Side-chain swaps in a nanobody designed against FliS

The target was the flagellar secretion chaperone FliS from Bacillota: MKRGDSMDRYSNGYEVYQENQISTSSRSGLLLMLYDGALKFLRFALTAMEEKKVEEAHGNLVKVQDILNELMATLNFDAGEIAGKLYSLYEYMNQELIDANIQKDSEKVEKVYGMLEELRNAWAKAMDPA

The starting nanobody, numbered sequentially along its chain, was: QVQLVESGGGLVQAGGSLRLSCVVSGSTFSTSLMGWYRQAPGKQRELVAAILSSGITLYVDSVKGRFTISKDNAKKTVYLQMNSLKPEDTADYFCNLRPPGGSGVEVWGQGTQVTVSS

Predicted structure:
Amino acid sequence: MKRGDSMDRYSNGYEVYQENQISTSSRSGLLLMLYDGALKFLRFALTAMEEKKVEEAHGNLVKVQDILNELMATLNFDAGEIAGKLYSLYEYMNQELIDANIQKDSEKVEKVYGMLEELRNAWAKAMDPA
Amino acid sequence: QVQLVESGGGLVQAGGSLRLSCVVSGSTFSTSLMGWYRQAPGKQRELVAAILSSGITLYVDSVKGRFTISKDNAKKTVYLQMNSLKPEDTADYFCNLRPPGGSGVEVWGQGTQVTVSS
């Protein structure tokens, strides 16, 4: 969907959401901690899959799914249109990891890693005032 | 109605240890996300450690290896074991509970003061 003012409104929506995160700083630290934890467990899962340690890979993927569930729960308190889109994205990631675990598909795990890393970096940049 | 009561704070010399406790009443304790935050004078409240309902523990870098968060579901209590304390750890420490399902409002305790002398 394309609107000249709509792009400005989306930018303003991110700014308002970010300002609310800053004003309730307890949530910004939790958000980054959850992302970093998920990225860590994804790395452990990838290493376990490479080494064909099926039980270890499974355990780490489940931990990531638990963290994604917590991320979705965190968004509900700050909800707006942007939060709803993030919620859907987290649901997609959950499904990709379930499929990756069943199919032993490390490329799906790497895709989720890249998506989470991009989101984590975007949040960290937004929380680091110039 | 959920209530959180912290205890275990006090004055301790650098290098010492303290164990904070947070007793929870009137909640679905075992299914909630629990965390410890701290607030030094003139600073914003910051997250220190979290324990998910699944039992996963997460820490900020400044306390990794020194602090351990844990919980006892039977006692509805979350703990923060703080070892190798530094003057920089001086703060009010607050317990936080976040209920499952995203519809609940997070709950805070009243805090317990930790003072680490050099």

All structures and binding effects here were computed, and would need to be confirmed by experiment.

The first variant put proline in place of Tyr59 and lysine in place of Arg98 in the starting nanobody, the initial template. Tyr59, in CDR2, grazed the target's Met33; Arg98, in CDR3, rested against its Leu30 and Phe77, near the like-charged Arg27. When assessed, the variant was predicted to underperform the template by a wide margin. No reliable bound structure emerged. Proline may have distorted the backbone, but neither swap could be blamed individually.

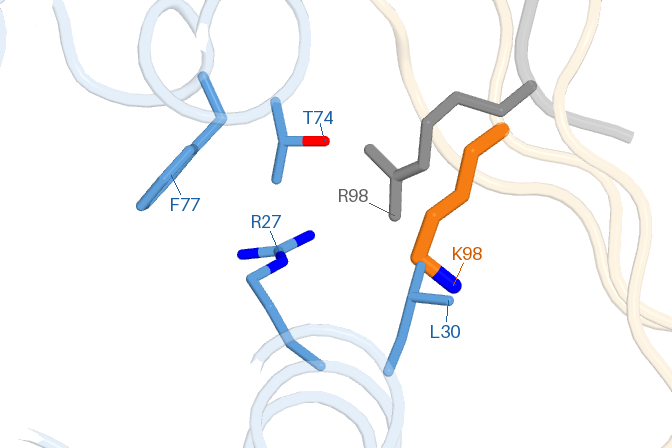
Lysine (orange) in place of Arg98 (gray), with the target's Arg27, Leu30, Thr74 and Phe77 in blue. Each close-up shows one of several predicted models, with close polar atoms joined by dashes; a bond that most other predictions lack is treated as absent in the text.

The next variant had valine in place of Ile56, a CDR2 residue lying against the target's Lys63 and Asp66. Compared with the template, it showed a gain in predicted affinity. Valine kept both contacts and added the target's Phe41, perhaps because a shorter side chain let the loop settle closer. This variant became the template.

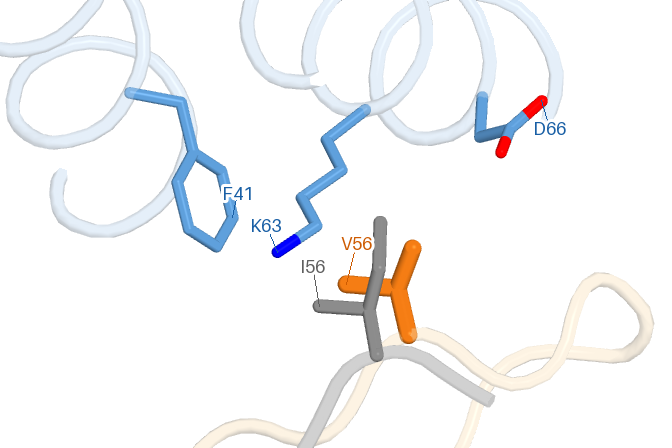
Valine in place of Ile56, with the target's Phe41, Lys63 and Asp66.

Isoleucine in place of Leu52 was then paired with phenylalanine in place of Gly102. Leu52, in CDR2, touched the target's Leu34, Ile67 and Glu70, while Gly102, in CDR3, skimmed its stretch from Ala73 to Asn76. The pair yielded a binder expected to grip more firmly than the template. Ile52 traded Leu34 for the target's Asp66, and Phe102 settled against Asn76. The binder's Ser53 and Arg98 also gained hydrogen bonds to the target's Glu70 and Ser26, respectively. Either swap might have improved the fit, and both were carried forward.

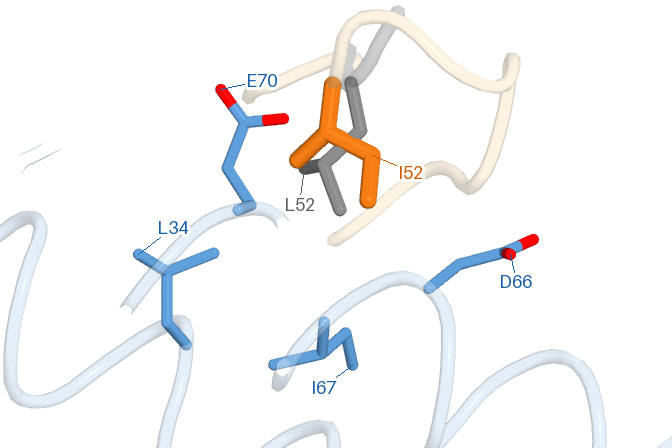
Isoleucine in place of Leu52, with the target's Leu34, Asp66, Ile67 and Glu70.

Phenylalanine went in place of Leu58, which sat in CDR2 against the target's hydrophobic Met33, Leu34 and Phe41. The computed call was far worse than the template. The ring kept Met33 and Leu34 but left Phe41 for the target's Gly37 and Ile67. Elsewhere, the binder's Arg98 lost its hydrogen bond and Phe102 its contact with the target's Asn76. The bulkier side chain may have shifted the whole binder.

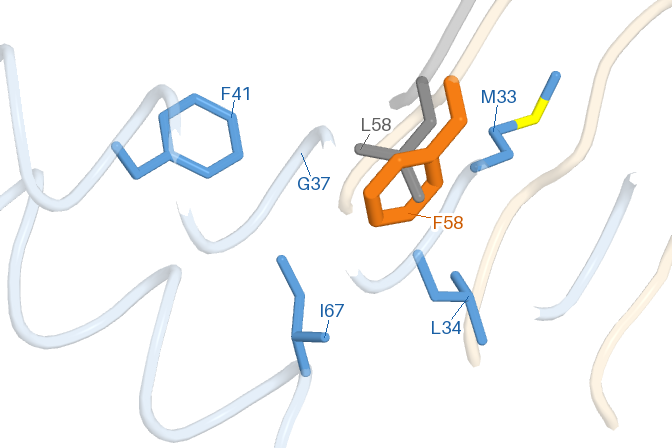
Phenylalanine in place of Leu58, with the target's Met33, Leu34, Gly37, Phe41 and Ile67.

Isoleucine then returned in place of Val56, which touched the target's Phe41, Lys63 and Asp66. Predicted affinity declined sharply from that of the template. Isoleucine reached the same residues, so the contacts did not explain the loss, although the result agreed with the earlier preference for valine.

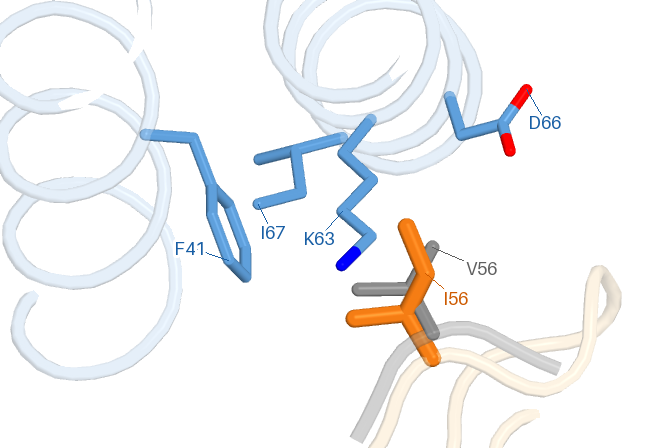
Isoleucine in place of Val56, with the target's Phe41, Lys63, Asp66 and Ile67.

The following variant had isoleucine in place of Thr57, a CDR2 residue that only brushed the target's Phe41. In the computed assessment, this binder underperformed the template. Isoleucine made the same faint contact, while a backbone hydrogen bond between the binder's Gly101 and the target's Ala73 disappeared. The local contacts offered no explanation.

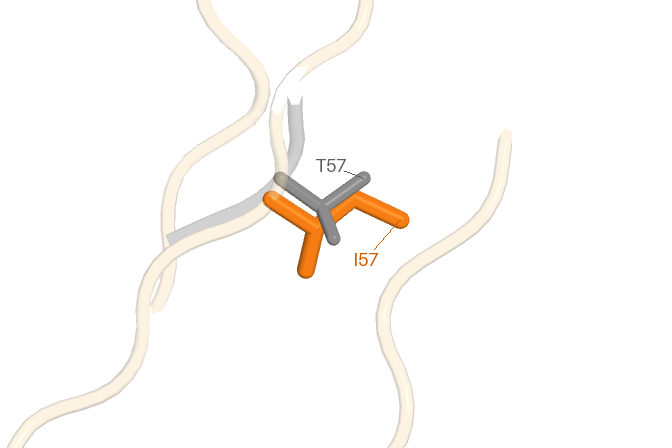
Isoleucine in place of Thr57, with no target residue near enough to be drawn.

Another variant combined isoleucine in place of Leu33 with methionine in place of Ser54. Leu33, in CDR1, leaned on the target's Leu30 and Glu70, and Ser54, in CDR2, hydrogen-bonded to its Asp66. Compared with the template, this binder showed a loss of predicted affinity. Ile33 kept leucine's partners, whereas Met54 touched Asp66 without the hydrogen bond, and the binder's Arg98 lost its bond to the target's Ser26. Removing the serine hydroxyl was a plausible cause, though the altered branching at position 33 could also have mattered.

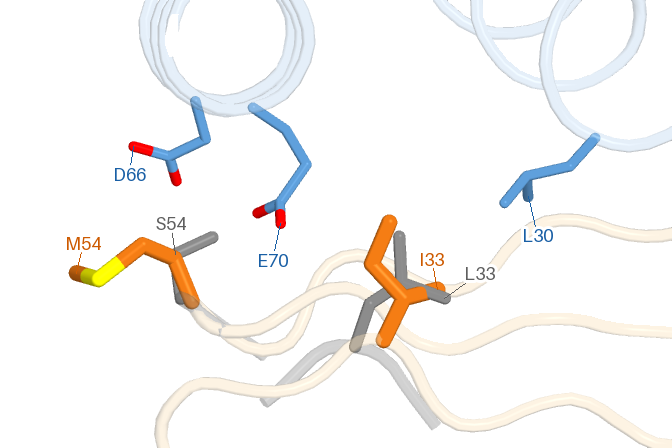
Isoleucine in place of Leu33 and methionine in place of Ser54, with the target's Leu30, Asp66 and Glu70.

Tyrosine was tried in place of Ile52, which nestled against the target's Asp66, Ile67 and Glu70. The swap yielded a binder predicted to grip far less firmly than the template. Its position on FliS could not be modelled with confidence. The large ring probably did not fit the space that had accepted leucine and isoleucine.

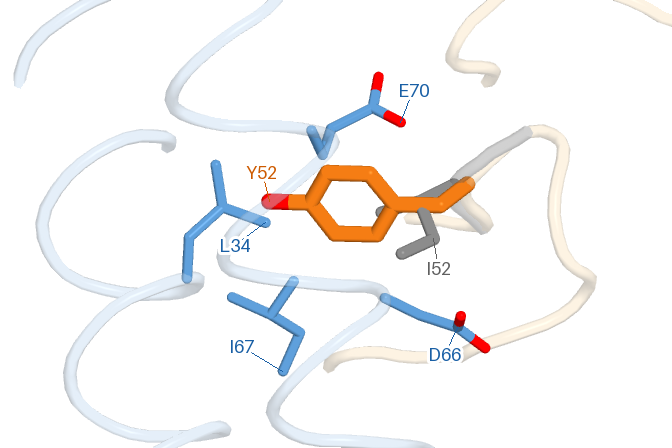
Tyrosine in place of Ile52, laid onto the template's pose, with the target's Leu34, Asp66, Ile67 and Glu70.

Glutamine went in place of Leu33, the neighbor of the target's Leu30 and Glu70. The predicted call against the template was far worse. Glutamine formed a hydrogen bond to Glu70 but gave up Leu30, and the binder's Arg98 and Gly101 lost their bonds to the target's Ser26 and Ala73. A new polar contact apparently could not repay the loss of leucine's hydrophobic fit.

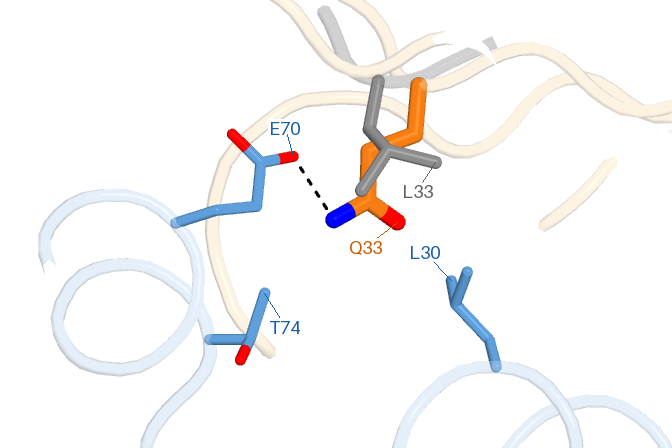
Glutamine in place of Leu33, with the target's Leu30, Glu70 and Thr74.

Arginine in place of Ser53 came together with phenylalanine in place of Leu58. Ser53 hydrogen-bonded to the target's Glu70, and Leu58 covered its Met33, Leu34 and Phe41. Modelled affinity declined relative to the template. Arg53 formed a salt bridge with Glu70, while Phe58 again left Phe41 for the target's Gly37 and Ile67. The loss was smaller than with Phe58 alone, suggesting that the salt bridge offset part of the ring's cost.

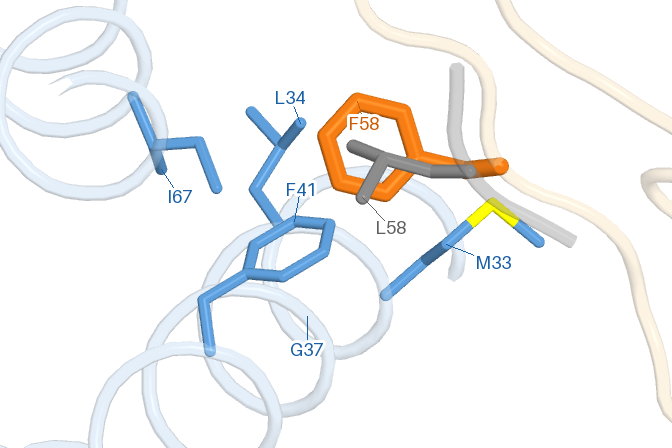
Phenylalanine in place of Leu58, with the target's Met33, Leu34, Gly37, Phe41 and Ile67.

The next variant carried proline in place of Ile52 and histidine in place of Tyr59. Ile52 met the target's Asp66, Ile67 and Glu70, whereas Tyr59 scarcely reached its Met33. On assessment, the binder was predicted to fall far short of the template. Pro52 retained only Glu70, and His59 stayed peripheral. The binder's Val60 gained contact with Met33, but its Ser54 lost the hydrogen bond to Asp66. Reduced packing around the proline seemed the likelier cause, though the swaps were not separated.

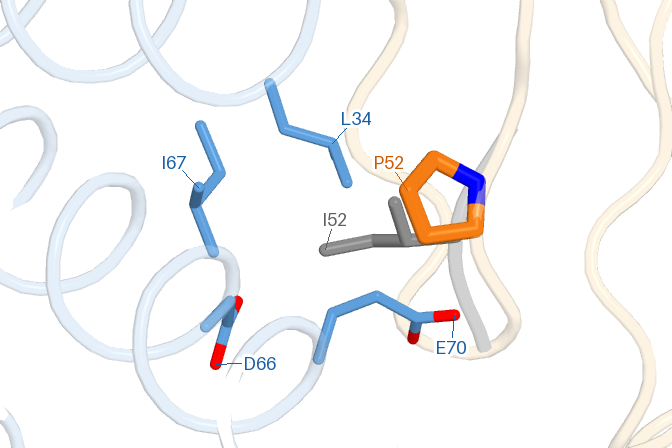
Proline in place of Ile52, with the target's Leu34, Asp66, Ile67 and Glu70.

The same positions, with the same starting contacts, then received lysine in place of Ile52 and tryptophan in place of Tyr59. Compared with the template, this binder showed a large loss of computed affinity. No dependable complex was obtained. Burying a charge against the target's Ile67 may have been costly despite the nearby acidic residues, but tryptophan could also have contributed.

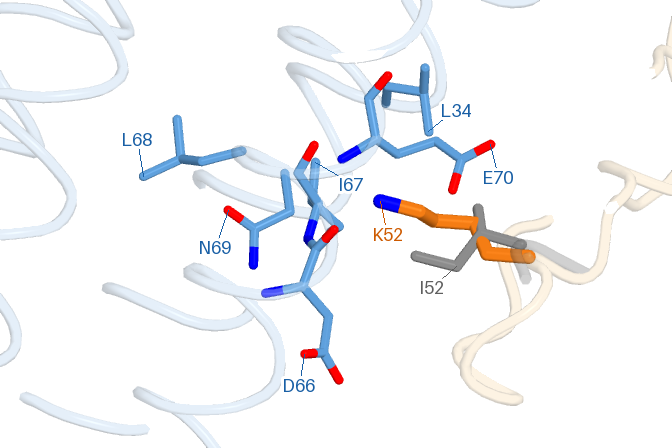
Lysine in place of Ile52, laid onto the template's pose, with the target's Leu34 and Asp66 through Glu70.

Glycine in place of Ser54 was paired with lysine in place of Leu58. The serine bonded to the target's Asp66, and the leucine lay on its Met33, Leu34 and Phe41. The resulting binder was expected to grip much less firmly than the template. Its binding geometry was uncertain. Glycine removed a hydroxyl and lysine brought charge to a hydrophobic patch, and either might have been responsible.

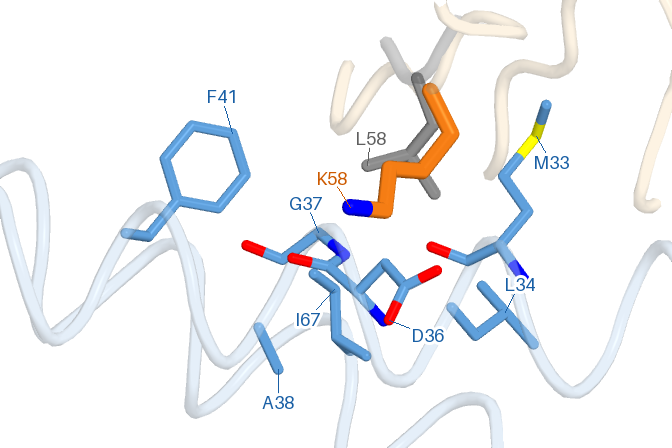
Lysine in place of Leu58, laid onto the template's pose, with target residues including Met33, Leu34, Phe41 and Ile67.

Asparagine went in place of Arg98, which hydrogen-bonded to the target's Ser26 and touched its Leu30, close to its positively charged Arg27. The computed call was better than the template. Asn98 hydrogen-bonded to Arg27. The backbones of the binder's Gly101 and Phe102 gained bonds to the target's Gln21, and Phe102 exchanged the target's Asn76 for Ile22. Relieving charge repulsion probably let CDR3 settle differently. This variant became the template.

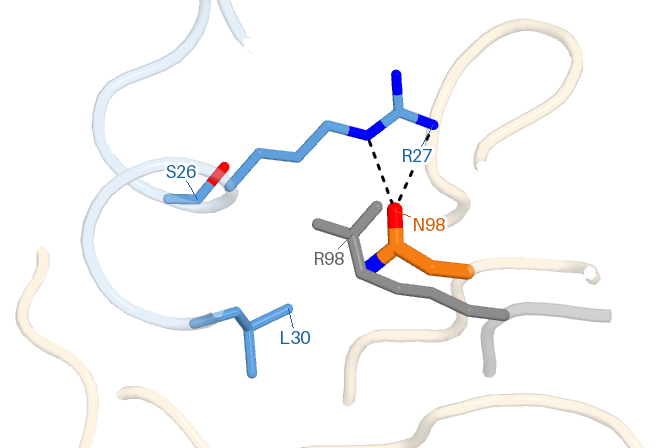
Asparagine in place of Arg98, with the target's Ser26, Arg27 and Leu30.

Threonine was put in place of Ser53, which bonded to the target's Glu70 through both backbone and side chain. Predicted affinity held about steady. Threonine preserved both bonds, as its hydroxyl would suggest, and added packing against Glu70 without evident benefit. The template kept serine.

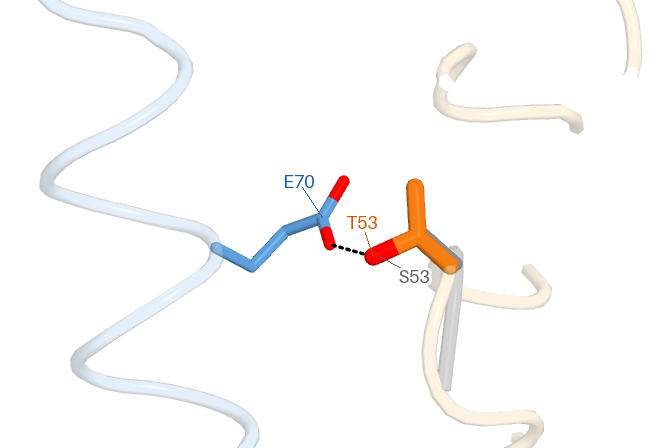
Threonine in place of Ser53, with the target's Glu70.

Aspartate was tried in place of Glu106, a CDR3 residue that hydrogen-bonded to the target's Thr24 and Ser26 and lay against its Arg27. When assessed, the binder was predicted to perform much like the template. The shorter side chain lost those bonds and only grazed Arg27, so they may have contributed little, or the retained negative charge may have sufficed. Glutamate stayed.

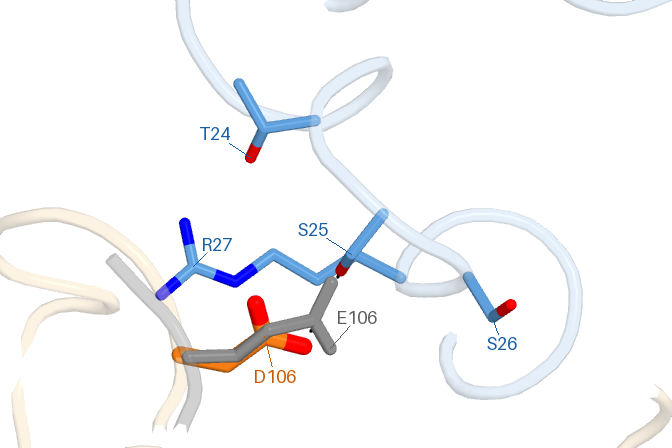
Aspartate in place of Glu106, with the target's Thr24, Ser25, Ser26 and Arg27.

Lysine in place of Ile52 was combined with tyrosine in place of Pro100. Ile52 rested on the target's Asp66, Ile67 and Glu70, and Pro100, in CDR3, lightly touched its Ala73. Compared with the template, the variant showed a large loss of predicted affinity. It could not be placed reliably on FliS. Both variants containing Lys52 had fared this way, which cast suspicion on lysine without isolating its effect.

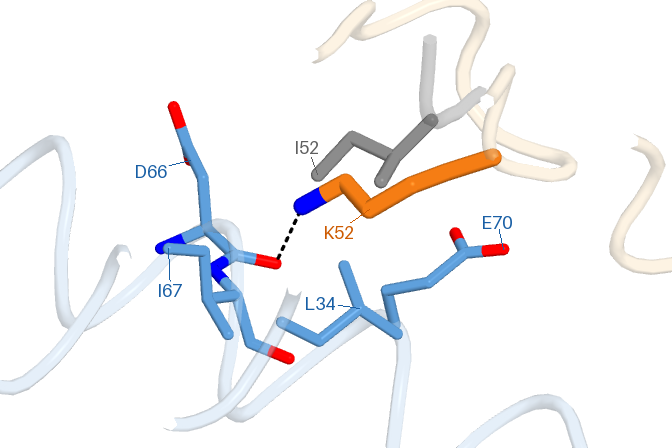
Lysine in place of Ile52, with the target's Leu34, Asp66, Ile67 and Glu70.

The best design carried Ile52, Val56, Asn98 and Phe102. Its interface was modelled with confidence, and it was predicted to bind far better than the starting nanobody: QVQLVESGGGLVQAGGSLRLSCVVSGSTFSTSLMGWYRQAPGKQRELVAAIISSGVTLYVDSVKGRFTISKDNAKKTVYLQMNSLKPEDTADYFCNLNPPGFSGVEVWGQGTQVTVSS

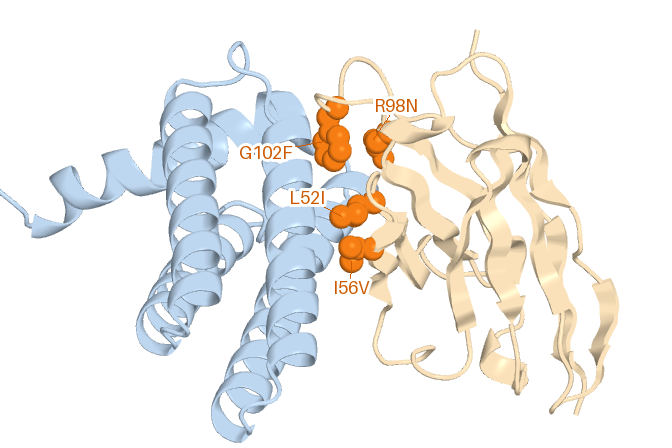
The final complex, with FliS in pale blue, the nanobody in pale orange and the changed side chains as orange spheres.

The predictions favored modestly sized aliphatic side chains against the FliS helices: the binder's Leu33 on the target's Leu30, Ile52 on Ile67, Val56 beside Phe41 and Lys63, and Leu58 on Met33, Leu34 and Phe41. The framework residues Tyr37, Leu47 and Trp108 also made contact but were never varied. Small hydroxyl side chains suited the target's Glu70 and Asp66, with serine or threonine at binder position 53 and serine at 54. Near the target's Arg27, neutral asparagine at binder position 98 was preferred to arginine, while the binder's Phe102 lay against the target's Ile22, Arg27 and Thr74.

The predictions disfavored aromatic bulk at binder positions 52 and 58, glutamine at 33, and isoleucine at 56 or 57. On the weaker evidence of paired swaps, they also argued against lysine at 52 or 58 and proline at 52 or 59.